The target is a YokE-like PH domain-containing protein from a Chloroflexota bacterium.

Target sequence: MALQDRIKKAVTPLLEPGEVIDVATVAAVGKVSTRRQIATVAVTAILSAGTVTAVTYSPKRPVVLTNRRLLFLDANEITGRPLEKLVGVLNREGLRAQRQRALLWLKYDLIDSTGAPVVRLSFPVPNRSAGHQIAAVLGLLGSS

Starting minibinder: GLVMILAAILYPISDELLRNIEIYTRLAEKYGSEFYKNMAKIYEEAYEEFDEFEDKVDKFLENQ

Every structure and binding change described here is a computer prediction rather than an observation.

What happens if the binder takes Thr25→Ser in its first helix and Asp58→Glu in its second? Thr25 rests on the target's Ala54 and Val55, while Asp58 lies against its Arg101 and Leu103 and hydrogen-bonds to the backbone of Leu103 and Leu104. Predicted binding is essentially unchanged, and the starting design stays. Both conservative swaps keep those contacts. Glu58 also reaches the target's Trp105 backbone, but a salt bridge to its Lys107 is lost elsewhere.

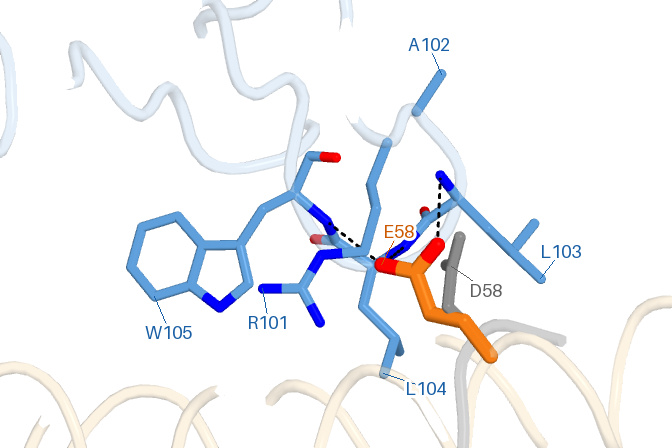
Asp58→Glu beside target residues Arg101 to Trp105, with the old side chain gray, the new one orange and the target blue. Each close-up shows one of several predicted models, with close polar atoms joined by dashes; some don't hold up in repeat predictions, and the text doesn't count them.

How does a candidate with Arg26→Ile and Leu61→Lys fare? In the first helix, Arg26 pairs with the target's Asp74, though near its like-charged Arg61; in the second, Leu61 leans on its Leu104. The predicted effect is strongly negative, with no reliable placement of the binder. Losing a salt bridge or adding charge to a greasy contact could be responsible.

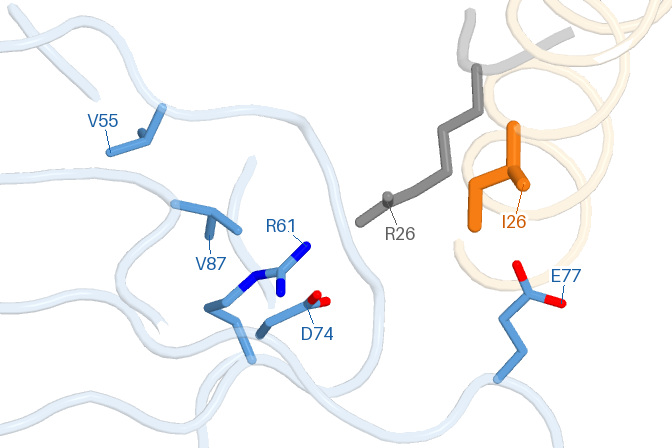
Arg26→Ile near the target's Arg61, Asp74 and Glu77.

What about Ile21→Glu with Glu54→Tyr? The binder's Ile21 grazes the target's Tyr57, and its Glu54 bonds to the target's Trp105 and Lys107. The pair is predicted to impair binding severely, and the binder's position becomes uncertain. Tyrosine cannot replace the salt bridge to Lys107, though the new charge at 21 may also matter.

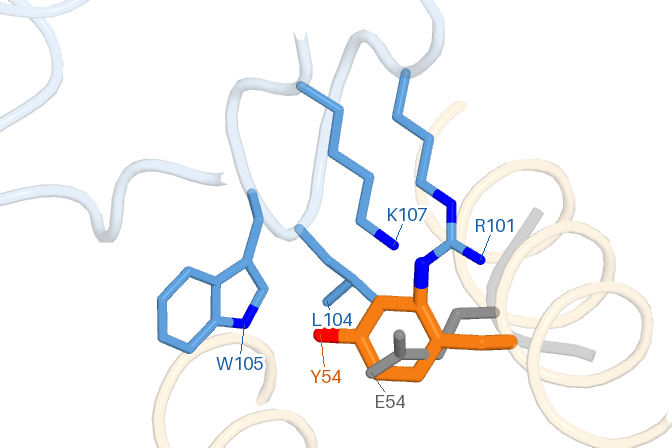
Glu54→Tyr near the target's Trp105 and Lys107.

Is Ala7→Leu a gain or a loss? This first-helix alanine only brushes the target's Leu104. Predicted binding is sharply reduced, and no convincing complex forms. The contacts do not say why, but there may be room only for a small side chain.

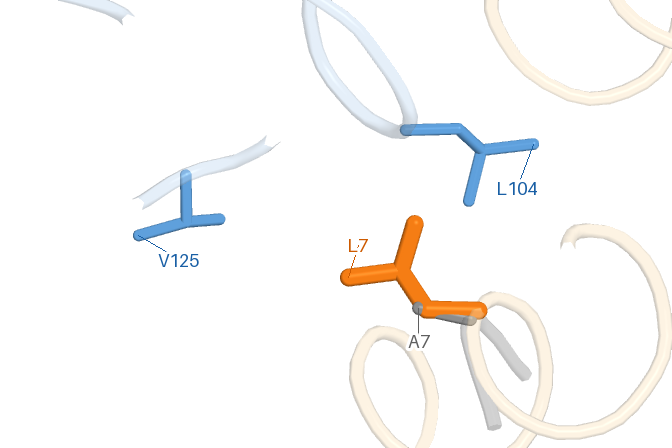
Ala7→Leu beside the target's Leu104 and Val125.

What do Glu45→Arg and Glu54→Leu do in the second helix? Glu45 has no lasting contact with the target, whereas Glu54 holds its Trp105 and Lys107. The candidate is predicted to be deleterious and has no dependable binding geometry. Two setbacks now share the loss of Glu54, suggesting that its charge matters, although neither isolates it.

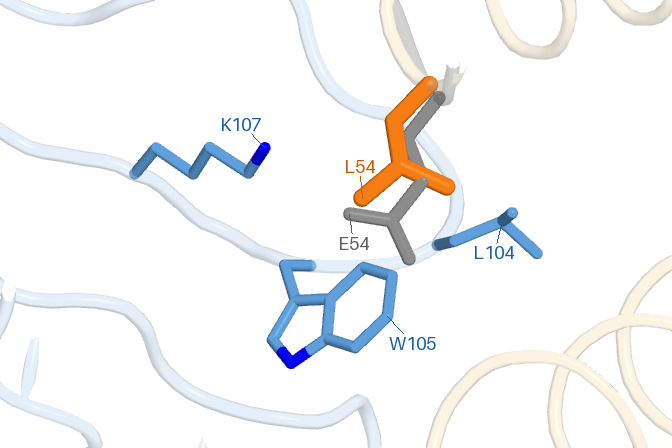
Glu54→Leu near the target's Leu104, Trp105 and Lys107.

How about Ser14→Glu with Asp58→Ala? The binder's Ser14, in the first helix, skims the target's Trp105, and its Asp58 bonds to the backbone of the target's Leu103 and Leu104. Predicted binding is improved, making this the best design so far. Glu14 forms a salt bridge with the target's Lys107, and Ala58 nestles against its Arg101, Ala102 and Leu103. The binder's Tyr11 leaves the target's Pro124 and Val125 and gains backbone hydrogen bonds to Leu103 and Trp105. The new charge pair, the smaller side chain or both may help.

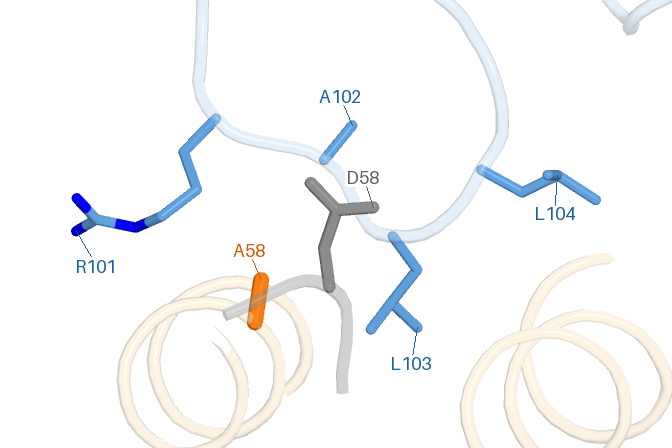
Asp58→Ala against target residues Arg101 to Leu104.

Building on that, what comes of Leu18→Tyr and Ile21→Tyr in the first helix? Leu18 sits on the target's Ser58 and Pro59, and Ile21 now on its Tyr57. The predicted effect is negative. The binder shifts, putting Tyr18 on the target's Val29, Gly30 and Lys31 and Tyr21 on Lys31, while contacts with Ser58 and Pro59 are lost. The rings are probably too bulky together for the earlier fit.

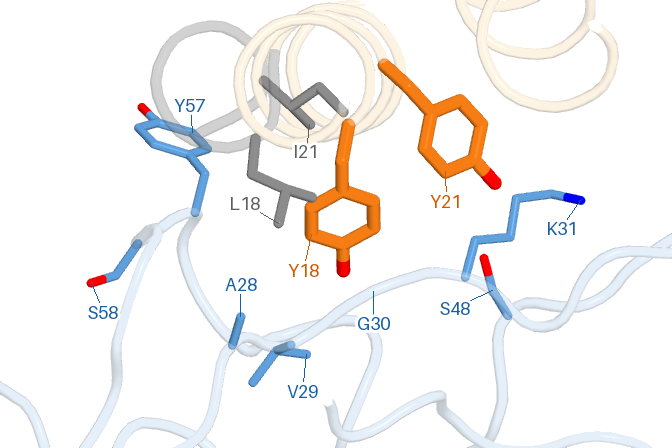
Leu18→Tyr and Ile21→Tyr near the target's Val29, Gly30, Lys31 and Tyr57.

What does Glu44→Ile do alone? This second-helix glutamate lies against the target's Tyr57. The swap is predicted to be beneficial and joins the best design so far. Ile44 keeps the contact, the binder's Leu18 and Tyr47 also settle on Tyr57, and its Asp51 pairs with the target's Lys31. A nonpolar side chain likely suits the aromatic ring better than a charged one.

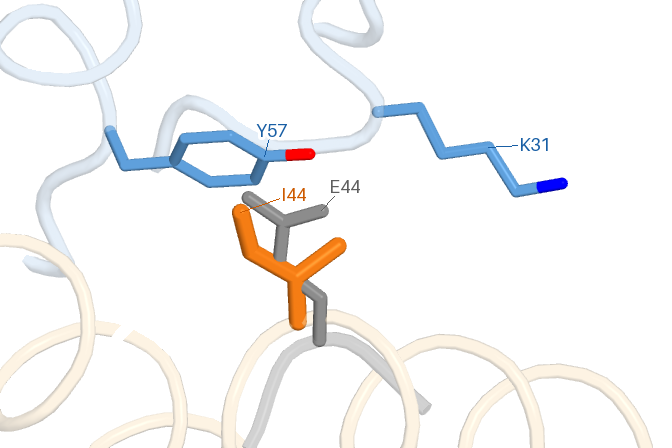
Glu44→Ile beside the target's Tyr57 and Lys31.

And if Thr25→Ser accompanies Ile44→Glu? The binder's Thr25 touches the target's Ala54 and Val55, and its Ile44 touches Tyr57. Predicted binding is reduced. Ser25 makes no stable contact, and although Glu44 still meets Tyr57, the binder's Leu18 and Tyr47 leave it. Since Ser25 was tolerated earlier, undoing the nonpolar cluster is the likelier cause.

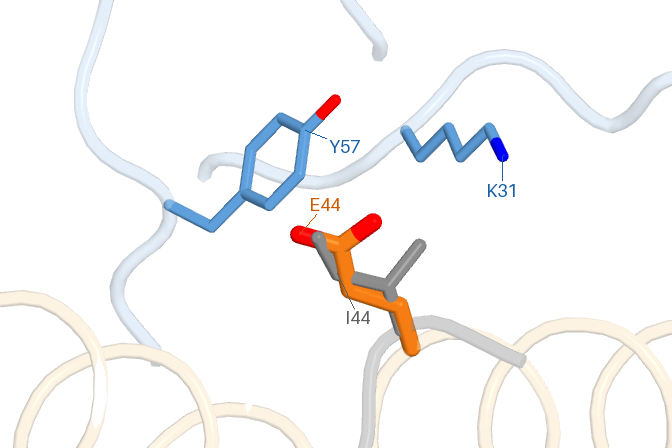
Ile44→Glu beside the target's Tyr57 and Lys31.

Where does Asp55→Gln lead? In the best design so far, this second-helix aspartate forms a salt bridge with the target's Arg101. The swap is predicted to improve binding and is carried forward. Gln55 lies along Arg101 and hydrogen-bonds to its backbone, while the binder's Tyr11 gains packing on the target's Leu103. That closer fit may be worth more than the charge pair it replaces.

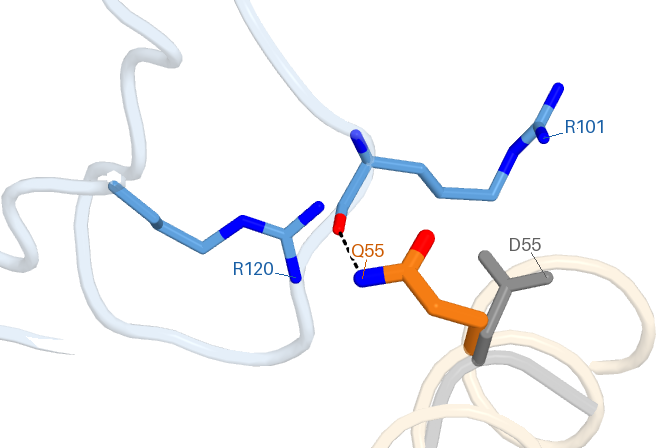
Asp55→Gln near the target's Arg101 and Arg120.

What follows from Leu18→Ile and Lys59→Gln? The binder's Leu18 spans the target's Tyr57, Ser58 and Pro59, and its Lys59, in the second helix, rests on Arg101. Predicted binding is greatly reduced, with no trustworthy arrangement of the two proteins. Isoleucine branches nearer the backbone and may fit poorly, but Gln59 could also be responsible.

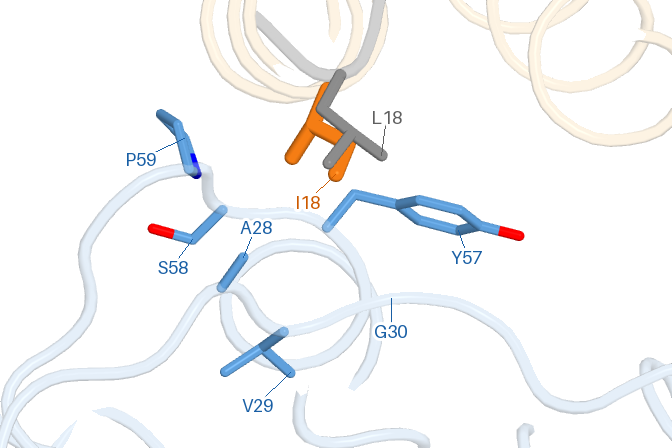
Leu18→Ile near the target's Tyr57, Ser58 and Pro59.

What of Ile21→Val with Glu48→Gln? The binder's Ile21 contacts the target's Tyr57, and its Glu48, in the second helix, pairs with Lys31. Together they are predicted to impair binding. Val21 still reaches Tyr57, but Gln48 scarcely meets Lys31, so the missing salt bridge is a plausible cause.

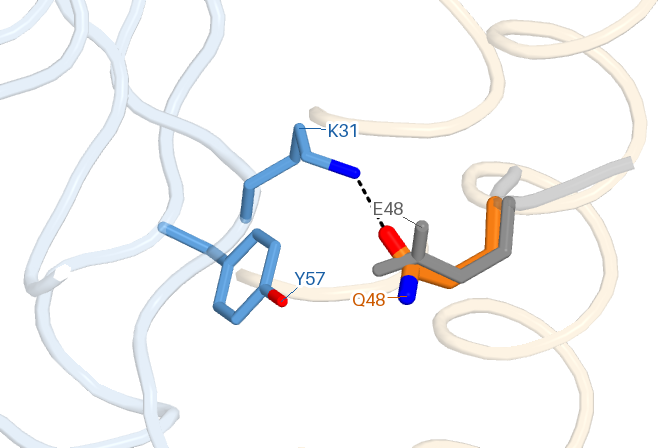
Glu48→Gln near the target's Lys31 and Tyr57.

How does the first helix respond to Glu22→Asp and Glu29→Asp? Glu22 hydrogen-bonds to the target's Ser58, lies on Ser58 and Pro59 and pairs with Arg61; Glu29 touches its Val41. The predicted effect is negative. Asp22 keeps Pro59 and Arg61 but loses Ser58, while Asp29 stays on Val41. Reach at 22 seems to matter as well as charge, though the swaps are not separated.

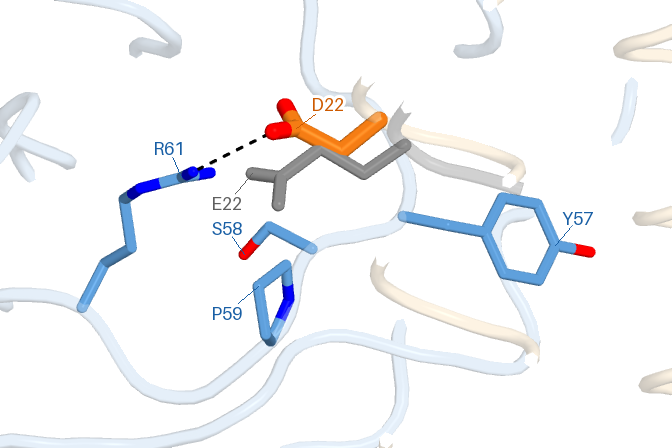
Glu22→Asp near the target's Ser58, Pro59 and Arg61.

What happens with Glu62→Phe, near the end of the second helix? Glu62 forms a salt bridge with the target's Arg101. The swap is predicted to be deleterious. The ring makes only glancing contact with the target's Arg101, Ala102 and Leu103, apparently too little to repay the lost charge pair.

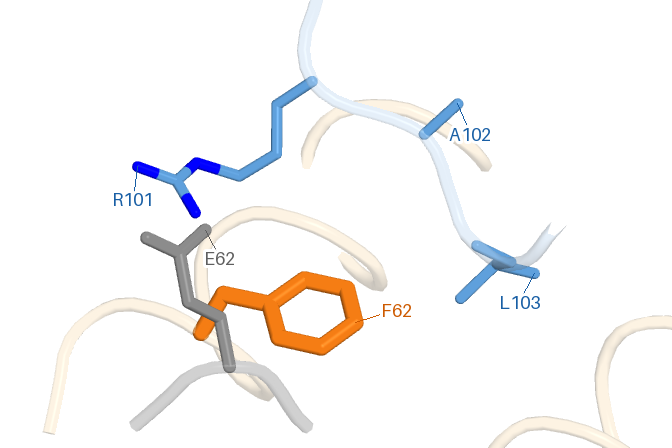
Glu62→Phe beside the target's Arg101, Ala102 and Leu103.

How do Leu18→Phe and Arg26→Gly fare? The binder's Leu18 covers target residues Tyr57 to Pro59, and its Arg26 now pairs with both Asp74 and Glu77 of the target. The predicted effect is very negative, and the binder finds no clear resting place. Phenylalanine may fit badly, while glycine removes the salt bridges and could loosen the helix.

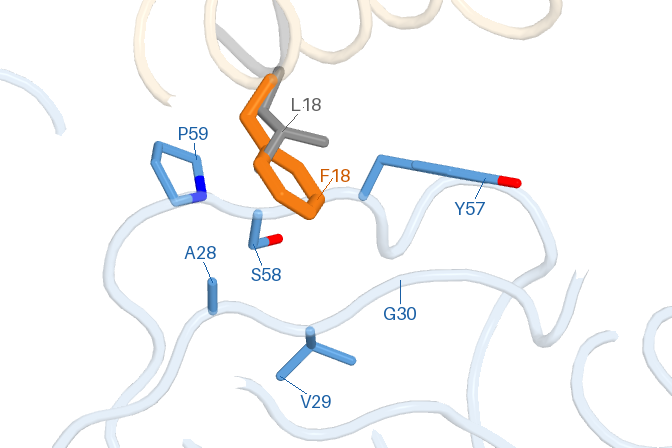
Leu18→Phe near the target's Val29, Tyr57, Ser58 and Pro59.

What does Glu48→Gln do by itself? The binder's Glu48 is paired with the target's Lys31. Predicted binding is reduced. Gln48 loses that partner and merely brushes the target's Thr34. With little else changed, the charge appears to matter, and its loss could explain the earlier result with Val21.

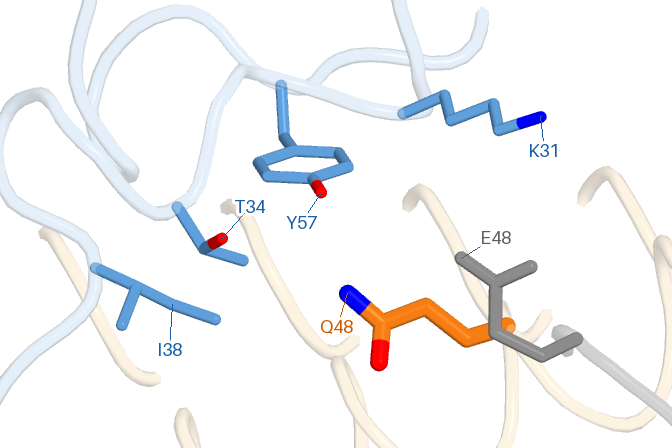
Glu48→Gln near the target's Lys31 and Thr34.

The best design overall carries Ser14→Glu, Glu44→Ile, Asp55→Gln and Asp58→Ala. Its predicted binding is greatly improved over the start, and its interface is modelled with confidence.

Final sequence: GLVMILAAILYPIEDELLRNIEIYTRLAEKYGSEFYKNMAKIYIEAYEEFDEFEQKVAKFLENQ

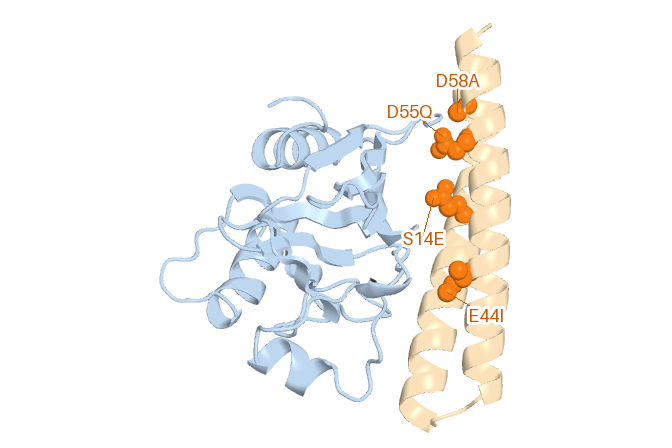
The final complex, with the target pale blue, the binder pale orange and the side chains changed from the start as orange spheres.

So what does this target want? Along its loop from Arg101 to Trp105, the predictions favor close packing and backbone hydrogen bonds, supplied by the binder's small Ala7 and Ala58, aromatic Tyr11 and neutral Gln55. Around the target's Tyr57, they favor a nonpolar cluster of the binder's Leu18, Ile21, Ile44 and Tyr47.

They also favor complementary charges: the binder's Glu14 and Glu54 for the target's Lys107, Glu22 for Arg61, Glu48 and Asp51 for Lys31, Glu62 for Arg101, and Arg26 for Asp74 and Glu77.

Single swaps argue against leucine at binder position 7, glutamate at 44, glutamine at 48 and phenylalanine at 62. Replacing Leu18, Arg26 or Glu54, or shortening Glu22, also looks unfavorable in the predictions, though that evidence comes only from paired swaps.